# Reshaping a minibinder against ribulose-phosphate 3-epimerase

The target was a sequence from a Pseudomonadota ribulose-phosphate 3-epimerase: MVKPVDRIVPDFAAAGASIITFHPEASEHVDRTLQLIKENGCKAGLVFNPATPLSYLDYVMDKLDVILLMSVNPGFGGQSFIPQTLDKLREVRRRIDESGFDIRLEVDGA

The starting design was a 78-residue minibinder: GPYYIPKSGPYVYIDENGELVFVDDDGNIIERMEADSFDAAAVIREAKREYPDAEIIVLEKEFDENGKLVSVRIRVVQ

Computed backbone of the complex, before any changes:
């Protein structure tokens, strides 16, 4: 069965998406989803909610163009900041620097 | 530092009633229109038509219990 996050990739790419990000929890095989995005001509990225473990990065750094950290959980309006975001940002920056890959690190909140 | 903060900007999503909701960079809803059954690509095509030189980033997607896409959030970077 094709997961919904994989199913929509060709249509989004054909419609003109430049970068497609997804939550790793939505994918059955994160490396396959990343490869599918790139095969369709898009840059690929992962989105981390505040509680999503960074272990999802362990074996896919060579396939990433973007890492997006959410500073609030989706659907929880009114949250202004989750204090652990700074620690998570520092750790992801360290992993990117050590990997040697050109990966964009972004934060999204509010 | 080397952190990149995404620009706040207009975005479009499809709400649970199947309507396209256009939001400006201040967070105000500026337009609603009916999207005939969800067409995930229609959101992106409309954004690309309105902002032809923009980078279109798909940030978030929501699926219902049947796997149907019911919300997409994009960022338009000019």
């Amino acid at each position: 069965m094709v997961k919904p996050v994989d199913r929509i990739v060709p249509d989004f790419a054909a419609a003109g998406a430049s970068i497609i990000t997804f939550h790793p929890e939505a994918s059955e095989h994160v490396d396959r989803t990343l490869q599918l995005i790139k095969e369709n001509g898009c840059k690929a990225g992962l989105v981390f909610n505040p509680a999503t473990p960074l272990s999802y990065l362990d074996y896919v750094m060579d396939k990433l163009d973007v890492i997006l950290l959410m500073s609030v959980n989706p659907g929880f309006g009114g949250q202004s900041f989750i204090p652990q975001t700074l620690d998570k940002l520092r750790e992801v920056r360290r992993r990117i620097d050590e990997s040697g890959f050109d990966i964009r690190l972004e934060v999204d909140g509010a | 530092g080397p952190y990149y903060i995404p620009k706040s900007g207009p975005y479009v999503y499809i709400d649970e009633n199947g309507e396209l909701v256009f939001v400006d960079d201040d967070g105000n809803i500026i337009e609603r229109m009916e999207a005939d059954s969800f067409d995930a690509a229609a959101v992106i095509r409309e954004a690309k038509r309105e902002y032809p030189d923009a980078e279109i980033i798909v940030l978030e997607k929501e699926f219902d219990e049947n796997g149907k896409l019911v919300s997409v959030r994009i960022r338009v970077v000019q």

All structures and binding effects described here were computed, not measured.

The site combined a target helix, bearing Ile8, Phe12 and Ala15, with a strand edge running from Ile19 to Thr21. The binder's fourth strand paired with that edge through backbone hydrogen bonds from Ile56 and Val58, while its first helix rested Ala40 and Ile44 against target Phe12. Each round modified the best design so far, initially the starting design.

## Round 1: Y4Q/R45V

When Y4Q/R45V was introduced, predicted binding weakened. Binder Tyr4 had reached from a loop to target Arg104, and the binder's helical Arg45 had touched target Ala15. The variant could not be placed reliably, so the loss of these contacts was only a possible cause.

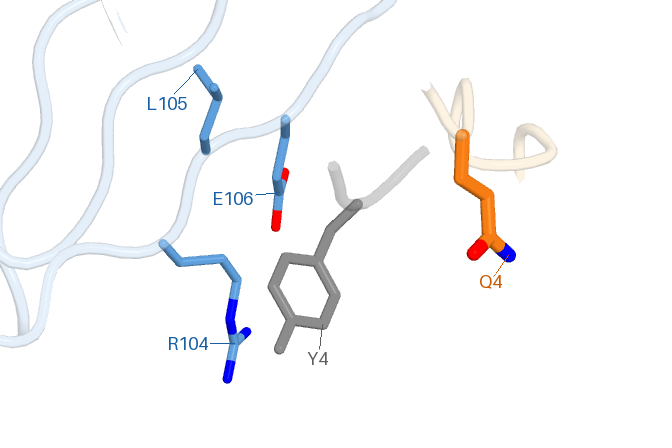
Y4Q overlaid on the earlier pose, with the old side chain gray, the new one orange, and target Arg104, Leu105 and Glu106 blue. Only one of the repeated predictions is pictured each time, with dashes for its possible hydrogen bonds; the description keeps to bonds found in a majority of the models.

## Round 2: K61V/F63K

K61V/F63K yielded a binder predicted to be about equivalent to the starting design, which was retained. On the fourth strand, Val61 kept target Phe12 but gave up Ile8 and a hydrogen bond to Thr21. Lys63 reached only target Pro4, where phenylalanine had also covered Val5 and Ile8. The contacts did not explain why these losses cost so little.

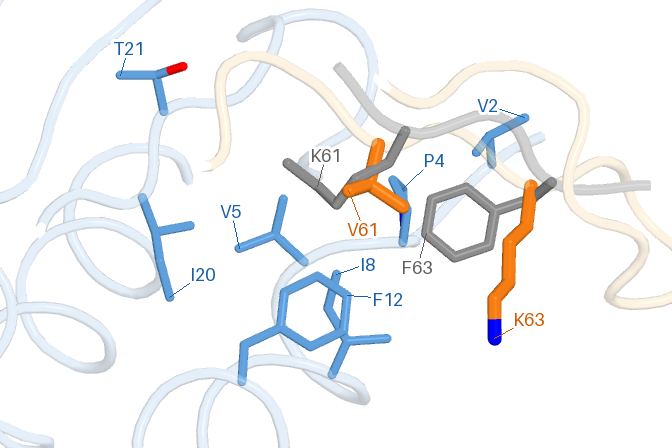
K61V/F63K beside target Pro4, Val5, Ile8, Phe12 and Thr21.

## Round 3: P6E/I57F/V58Y

P6E/I57F/V58Y gave a binder expected to grip the target less firmly. Binder Pro6 had lain against target Glu106, Ile57 against Ile19, and Val58 against Phe12 and Ile20. No dependable arrangement emerged. Two aromatic rings may have crowded the paired strands, or the new loop glutamate may have repelled Glu106.

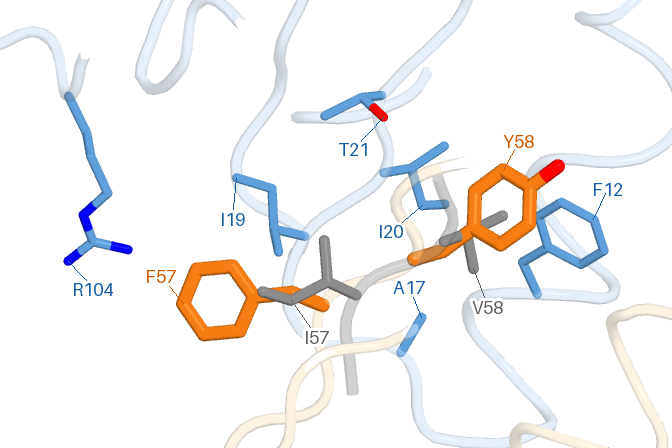
I57F/V58Y near target Phe12, Ile19 and Ile20.

## Round 4: A54L/E60D

A54L/E60D appeared highly detrimental to predicted binding. The binder's loop residue Ala54 had only grazed target Ser18, and its strand residue Glu60 had met target Pro74. Leucine added bulk and aspartate drew a charge closer to the backbone, but with the complex unresolved, neither could be blamed.

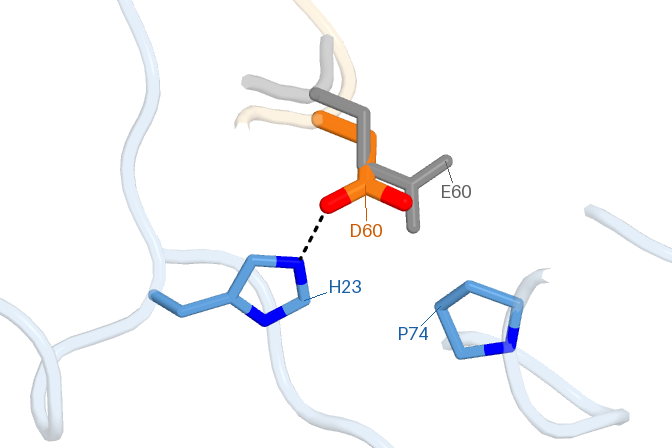
E60D with target His23 and Pro74.

## Round 5: A54L/I57R

As a result of A54L/I57R, predicted affinity decreased. Arginine replaced the binder's nonpolar partner for target Ile19, plausibly a poor exchange, although the new geometry was uncertain. Leu54 had now featured in two setbacks without being tested alone.

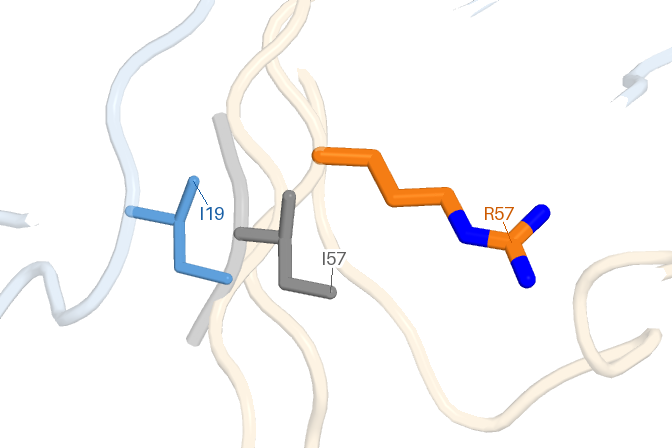
I57R overlaid on the earlier pose, next to target Ile19.

## Round 6: A41V/K61I

After A41V/K61I, the modelled binder held the target more tightly, and it became the best design so far. In the binder's helix, Ala41 had scarcely reached the target, whereas Val41 settled against Asp11 and Phe12. On the strand, Ile61 kept target Phe12 but lost Ile8 and the hydrogen bond to Thr21. More nonpolar cover around Phe12 may have outweighed those losses, though the two substitutions were not separated.

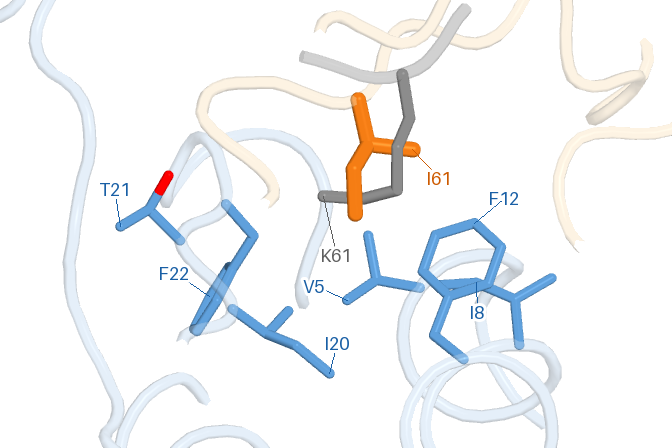
K61I among target Ile8, Phe12 and Thr21.

## Round 7: I44K/F63L

Introducing I44K/F63L greatly weakened predicted binding and left no trustworthy model of the complex. Binder Ile44 had fitted against target Phe12, Ala15 and Gly16, a patch offering no side chain to balance a lysine's charge. Shrinking binder Phe63 could also have uncovered target Pro4 and Val5.

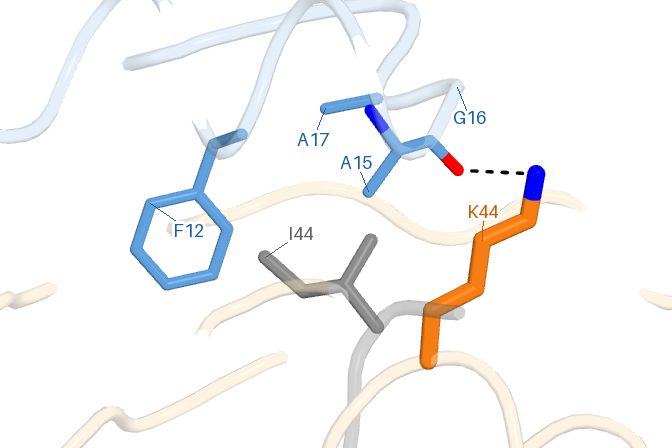
I44K facing target Phe12, Ala15, Gly16 and Ala17.

## Round 8: V41W/R73A

V41W/R73A yielded a much looser binder in the predictions, with no clear orientation on the target. Tryptophan may have been too large for the space binder Val41 occupied beside target Asp11 and Phe12. On the fifth strand, alanine could not replace the salt bridge from binder Arg73 to target Asp108.

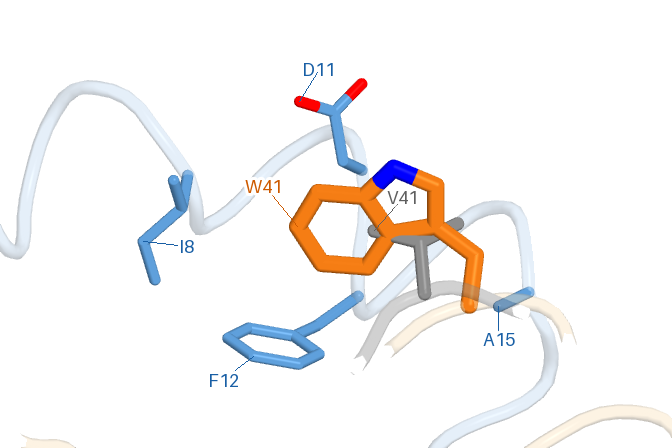
V41W beside target Ile8, Asp11, Phe12 and Ala15.

## Round 9: I44Q/V58M/G67M

I44Q/V58M/G67M produced a binder computed to grip far less firmly. Binder Ile44 and Val58 had both pressed branched side chains against target Phe12, while the loop residue Gly67 had brushed target Pro4. More flexible replacements may have disturbed the fit around Phe12, but the variant's placement was too uncertain to tell.

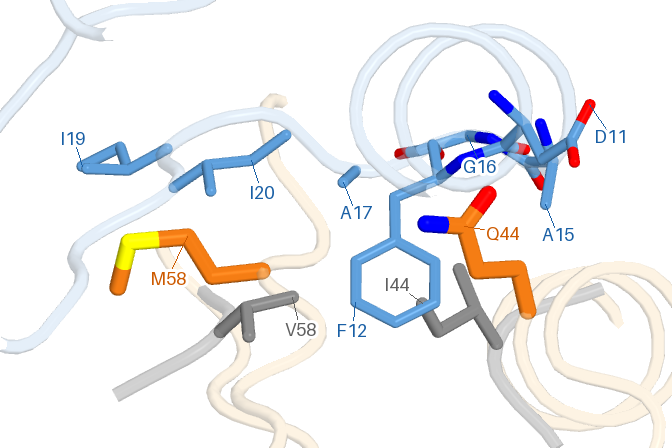
I44Q/V58M overlaid on the earlier pose, around target Phe12, Ala15 and Ile20.

## Round 10: I44V/E60L/V70K

I44V/E60L/V70K appeared beneficial to predicted binding, and all three substitutions were carried forward. Binder Glu60 had only skimmed the target. Leu60 nestled among target Ile8, Phe12 and Ile20 and made a backbone hydrogen bond with Thr21, suggesting that a hydrophobic residue here could both fill a recess and extend the strand pairing.

Binder Ile61 meanwhile lost contact with Phe12. Val44 kept isoleucine's partners and added target Ala17, while Lys70, like valine before it, made no consistent contact.

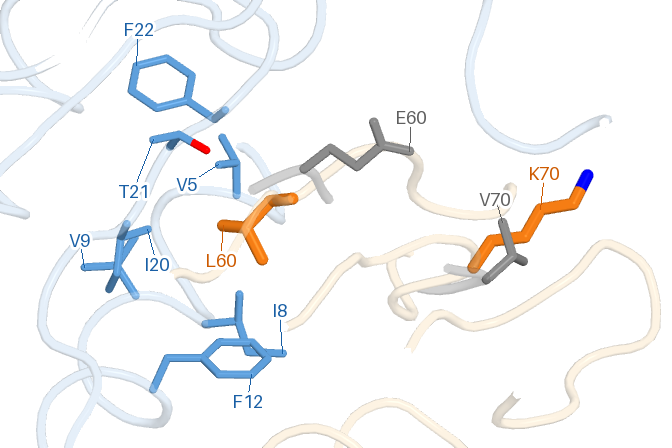
E60L/V70K with target Ile8, Phe12, Ile20 and Thr21.

## Round 11: V44I/L60E

As a result of V44I/L60E, computed affinity fell. This reversal kept Lys70, so lysine alone did not appear to account for the previous gain. Binder Ile44 touched the same residues as Val44, but Glu60 left the hydrophobic recess for target Met70 and lost the Thr21 backbone bond. That pointed to position 60 without isolating it.

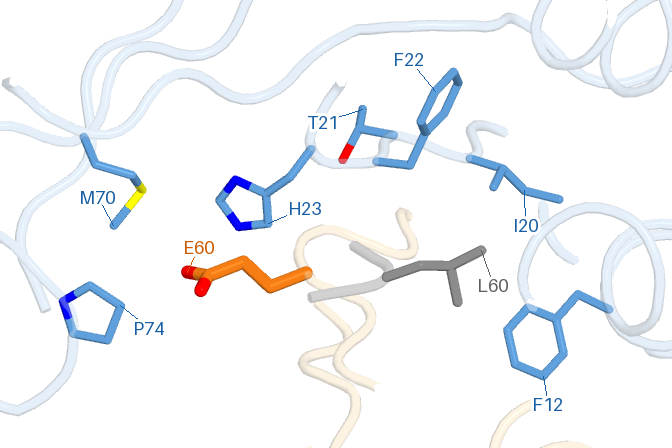
L60E near target Phe12, Ile20, Thr21 and Met70.

## Round 12: L59V/L60F

After L59V/L60F, the binder was predicted to hold on about as tightly as the best design so far, which stayed in place. Binder Phe60 preserved leucine's contacts and added target Val5, while Val59 kept target Val47 and traded Thr21 for Leu68. The recess seemed able to accept a larger nonpolar residue, with no net benefit in this pairing.

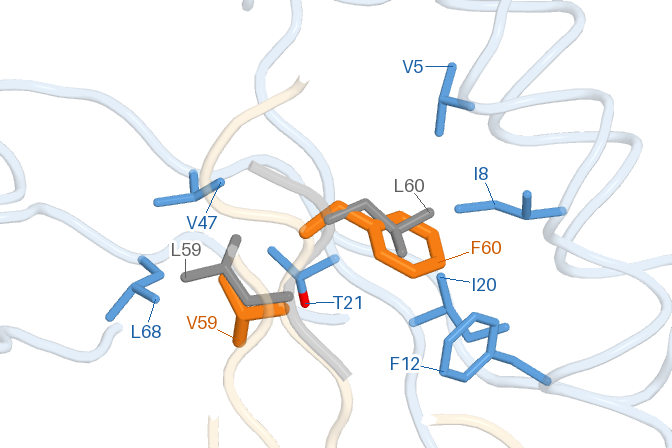
L59V/L60F amid target Val5, Phe12, Val47 and Leu68.

## Round 13: S37E/L59W

When S37E/L59W was introduced, predicted binding improved, giving a new best design so far. Binder Leu59 had touched target Thr21 and Val47. Trp59 spread across Val47, Leu68, Met70 and His23 and hydrogen-bonded to that histidine, as suits a broad ring with a polar NH.

In the binder's helix, Ser37 had hardly met target Ile8, whereas Glu37 leaned on it and formed a salt bridge with target Arg7. Binder Phe38 also gained contact with Ile8. Either substitution, or both, could have supplied the improvement.

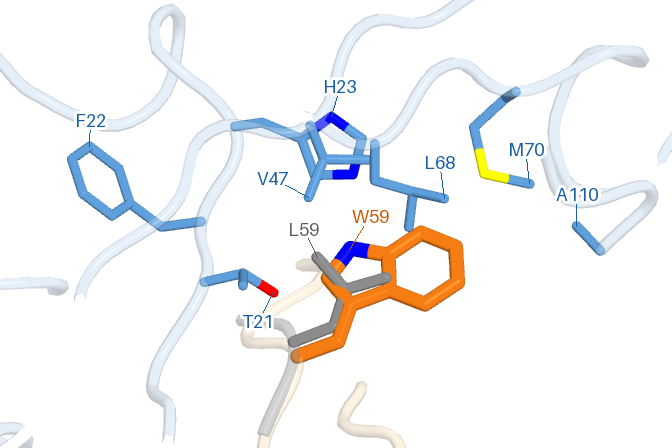
L59W against target His23, Val47, Leu68 and Met70.

## Round 14: R45M/V58W/W59Q

R45M/V58W/W59Q yielded a binder predicted to be far looser, and its position on the target was unclear. Tryptophan may have overfilled binder Val58's place beside target Phe12, while glutamine removed the broad ring at position 59. Methionine also replaced the arginine that had touched target Ala15.

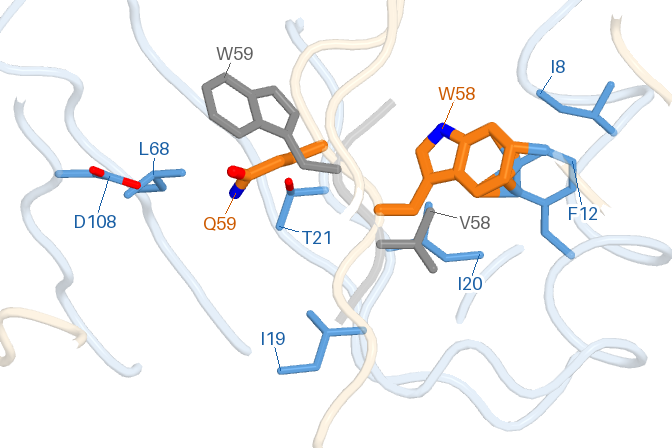
V58W/W59Q near target Phe12, Ile19, Thr21 and Leu68.

## Round 15: V41D/W59L/L60E

V41D/W59L/L60E gave a binder modelled as gripping much less firmly. Binder Asp41 lost target Phe12 and remained beside the like-charged Asp11. Leu59 kept only target Leu68 of tryptophan's partners, though it gained a backbone hydrogen bond to Thr21, and Glu60 again left the recess. The salt bridge to target Arg7 also disappeared, so the damage may have had several sources.

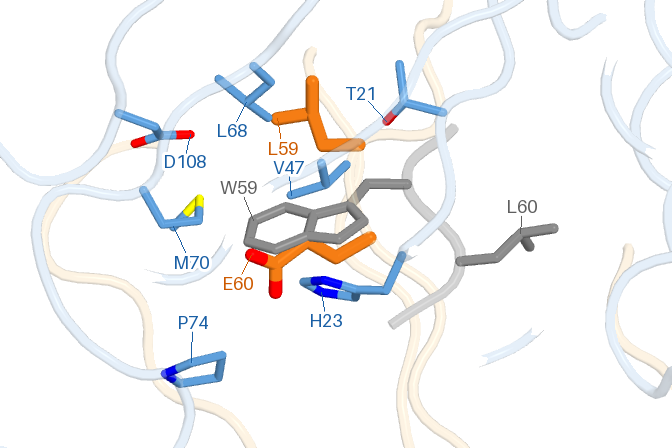
W59L/L60E with target Thr21, His23, Leu68 and Met70.

## Round 16: E37G/I57M/F63I

E37G/I57M/F63I appeared detrimental to computed binding. On the binder's strand, Ile63 retained target Pro4, Val5 and Ile8, and Met57 kept Ile19 while adding Thr21. Gly37, however, lost both target Arg7 and Ile8. Since glycine also tends to destabilize helices, it was the likeliest cause, though an unproven one.

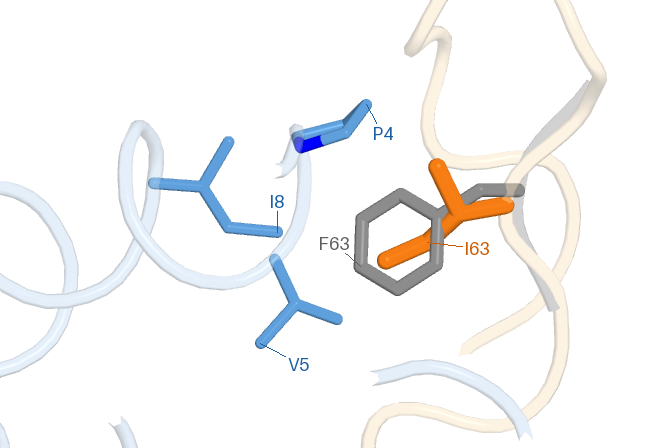
F63I beside target Pro4, Val5 and Ile8.

## Round 17: F38Q/V44H

With F38Q/V44H, predicted affinity dropped sharply. Binder Gln38 exchanged contact with target Ile8 for a hydrogen bond to Asp11, and His44 kept valine's partners while bonding to the backbone of target Ala15 and Ala17. Nearby, binder Ala40, Lys48 and Ile56 lost their packing against target Phe12, Gly16 and Ala17, respectively. The added hydrogen bonds apparently could not repay a poorer fit.

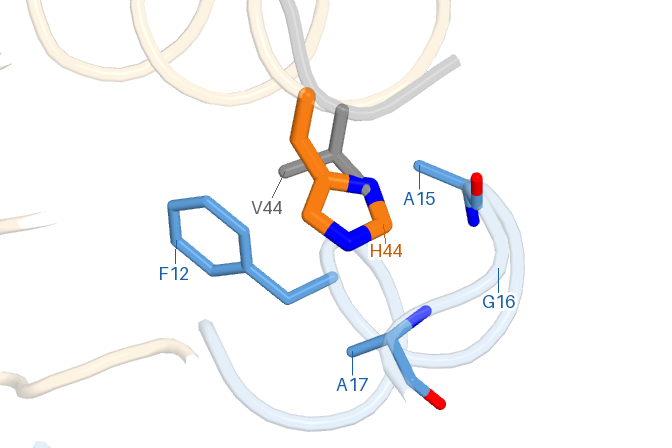
V44H facing target Phe12, Ala15, Gly16 and Ala17.

## Round 18: V41D/L60E

After V41D/L60E, the binder was expected to hold the target far more loosely. Both acidic side chains made only glancing contact, neither reached target Phe12, and the salt bridge to target Arg7 was lost. Unlike round 15, this variant retained Trp59, so the two acids together were enough for a large predicted loss.

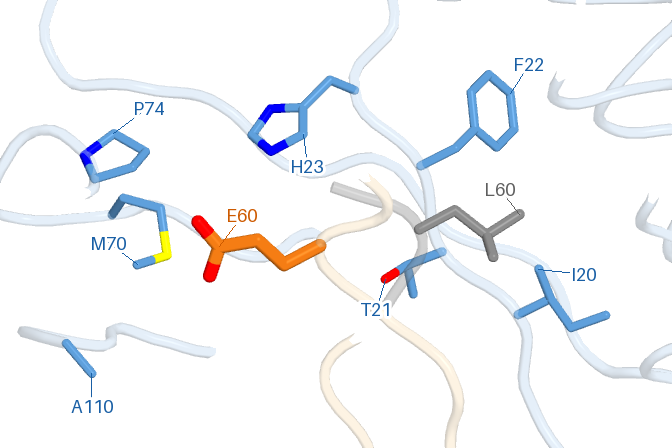
L60E near target Thr21, His23 and Met70.

## Round 19: W59R/L60Y

Introducing W59R/L60Y weakened predicted binding. Binder Arg59 abandoned tryptophan's patch for a salt bridge with target Glu106. Tyr60 kept the Thr21 backbone bond but lay against target Val47, Leu68 and Met70 and hydrogen-bonded to Asp108, while binder Ile61 took up target Ile8 and Phe12. This rearrangement seemed a poorer match than tryptophan and leucine each covering its own surface.

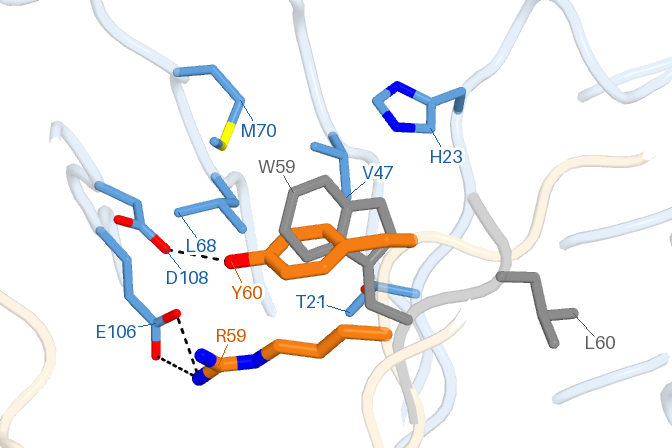
W59R/L60Y among target Val47, Leu68, Met70, Glu106 and Asp108.

## The resulting design: S37E/A41V/I44V/L59W/E60L/K61I/V70K

The best design overall came from round 13 and included the substitutions from rounds 6 and 10. It was predicted to bind far better than the starting design, with a confidently modelled interface.

Its sequence was: GPYYIPKSGPYVYIDENGELVFVDDDGNIIERMEADEFDAVAVVREAKREYPDAEIIVWLIEFDENGKLKSVRIRVVQ

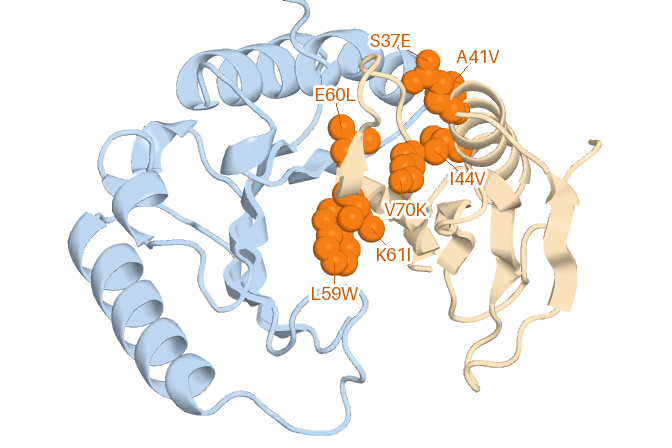
The whole final complex, with the target pale blue, the binder pale orange and side chains that differ from the start as orange spheres.

## What this target wants from a binder

The predictions favored a strand paired with target Ser18 to Thr21 through the backbone of binder positions 56, 58 and 60. Position 60 suited a nonpolar side chain among target Ile8, Phe12 and Ile20: leucine, or phenylalanine when accompanied by Val59. Position 59 suited tryptophan, spanning target His23, Val47, Leu68 and Met70.

Around target Phe12, they favored compact hydrophobic residues, with valine at binder positions 41, 44 and 58. At the margin, the preferred design paired binder Glu37 with target Arg7 and placed binder Phe38 and Phe63 against target Ile8.

The predictions argued against acids at binder positions 41 and 60, polar or charged residues at 44, and bulky ones at 41 and 58. New hydrogen bonds or salt bridges did not rescue variants that disturbed the nonpolar packing. Because every round combined substitutions, these preferences for individual positions remain inferences.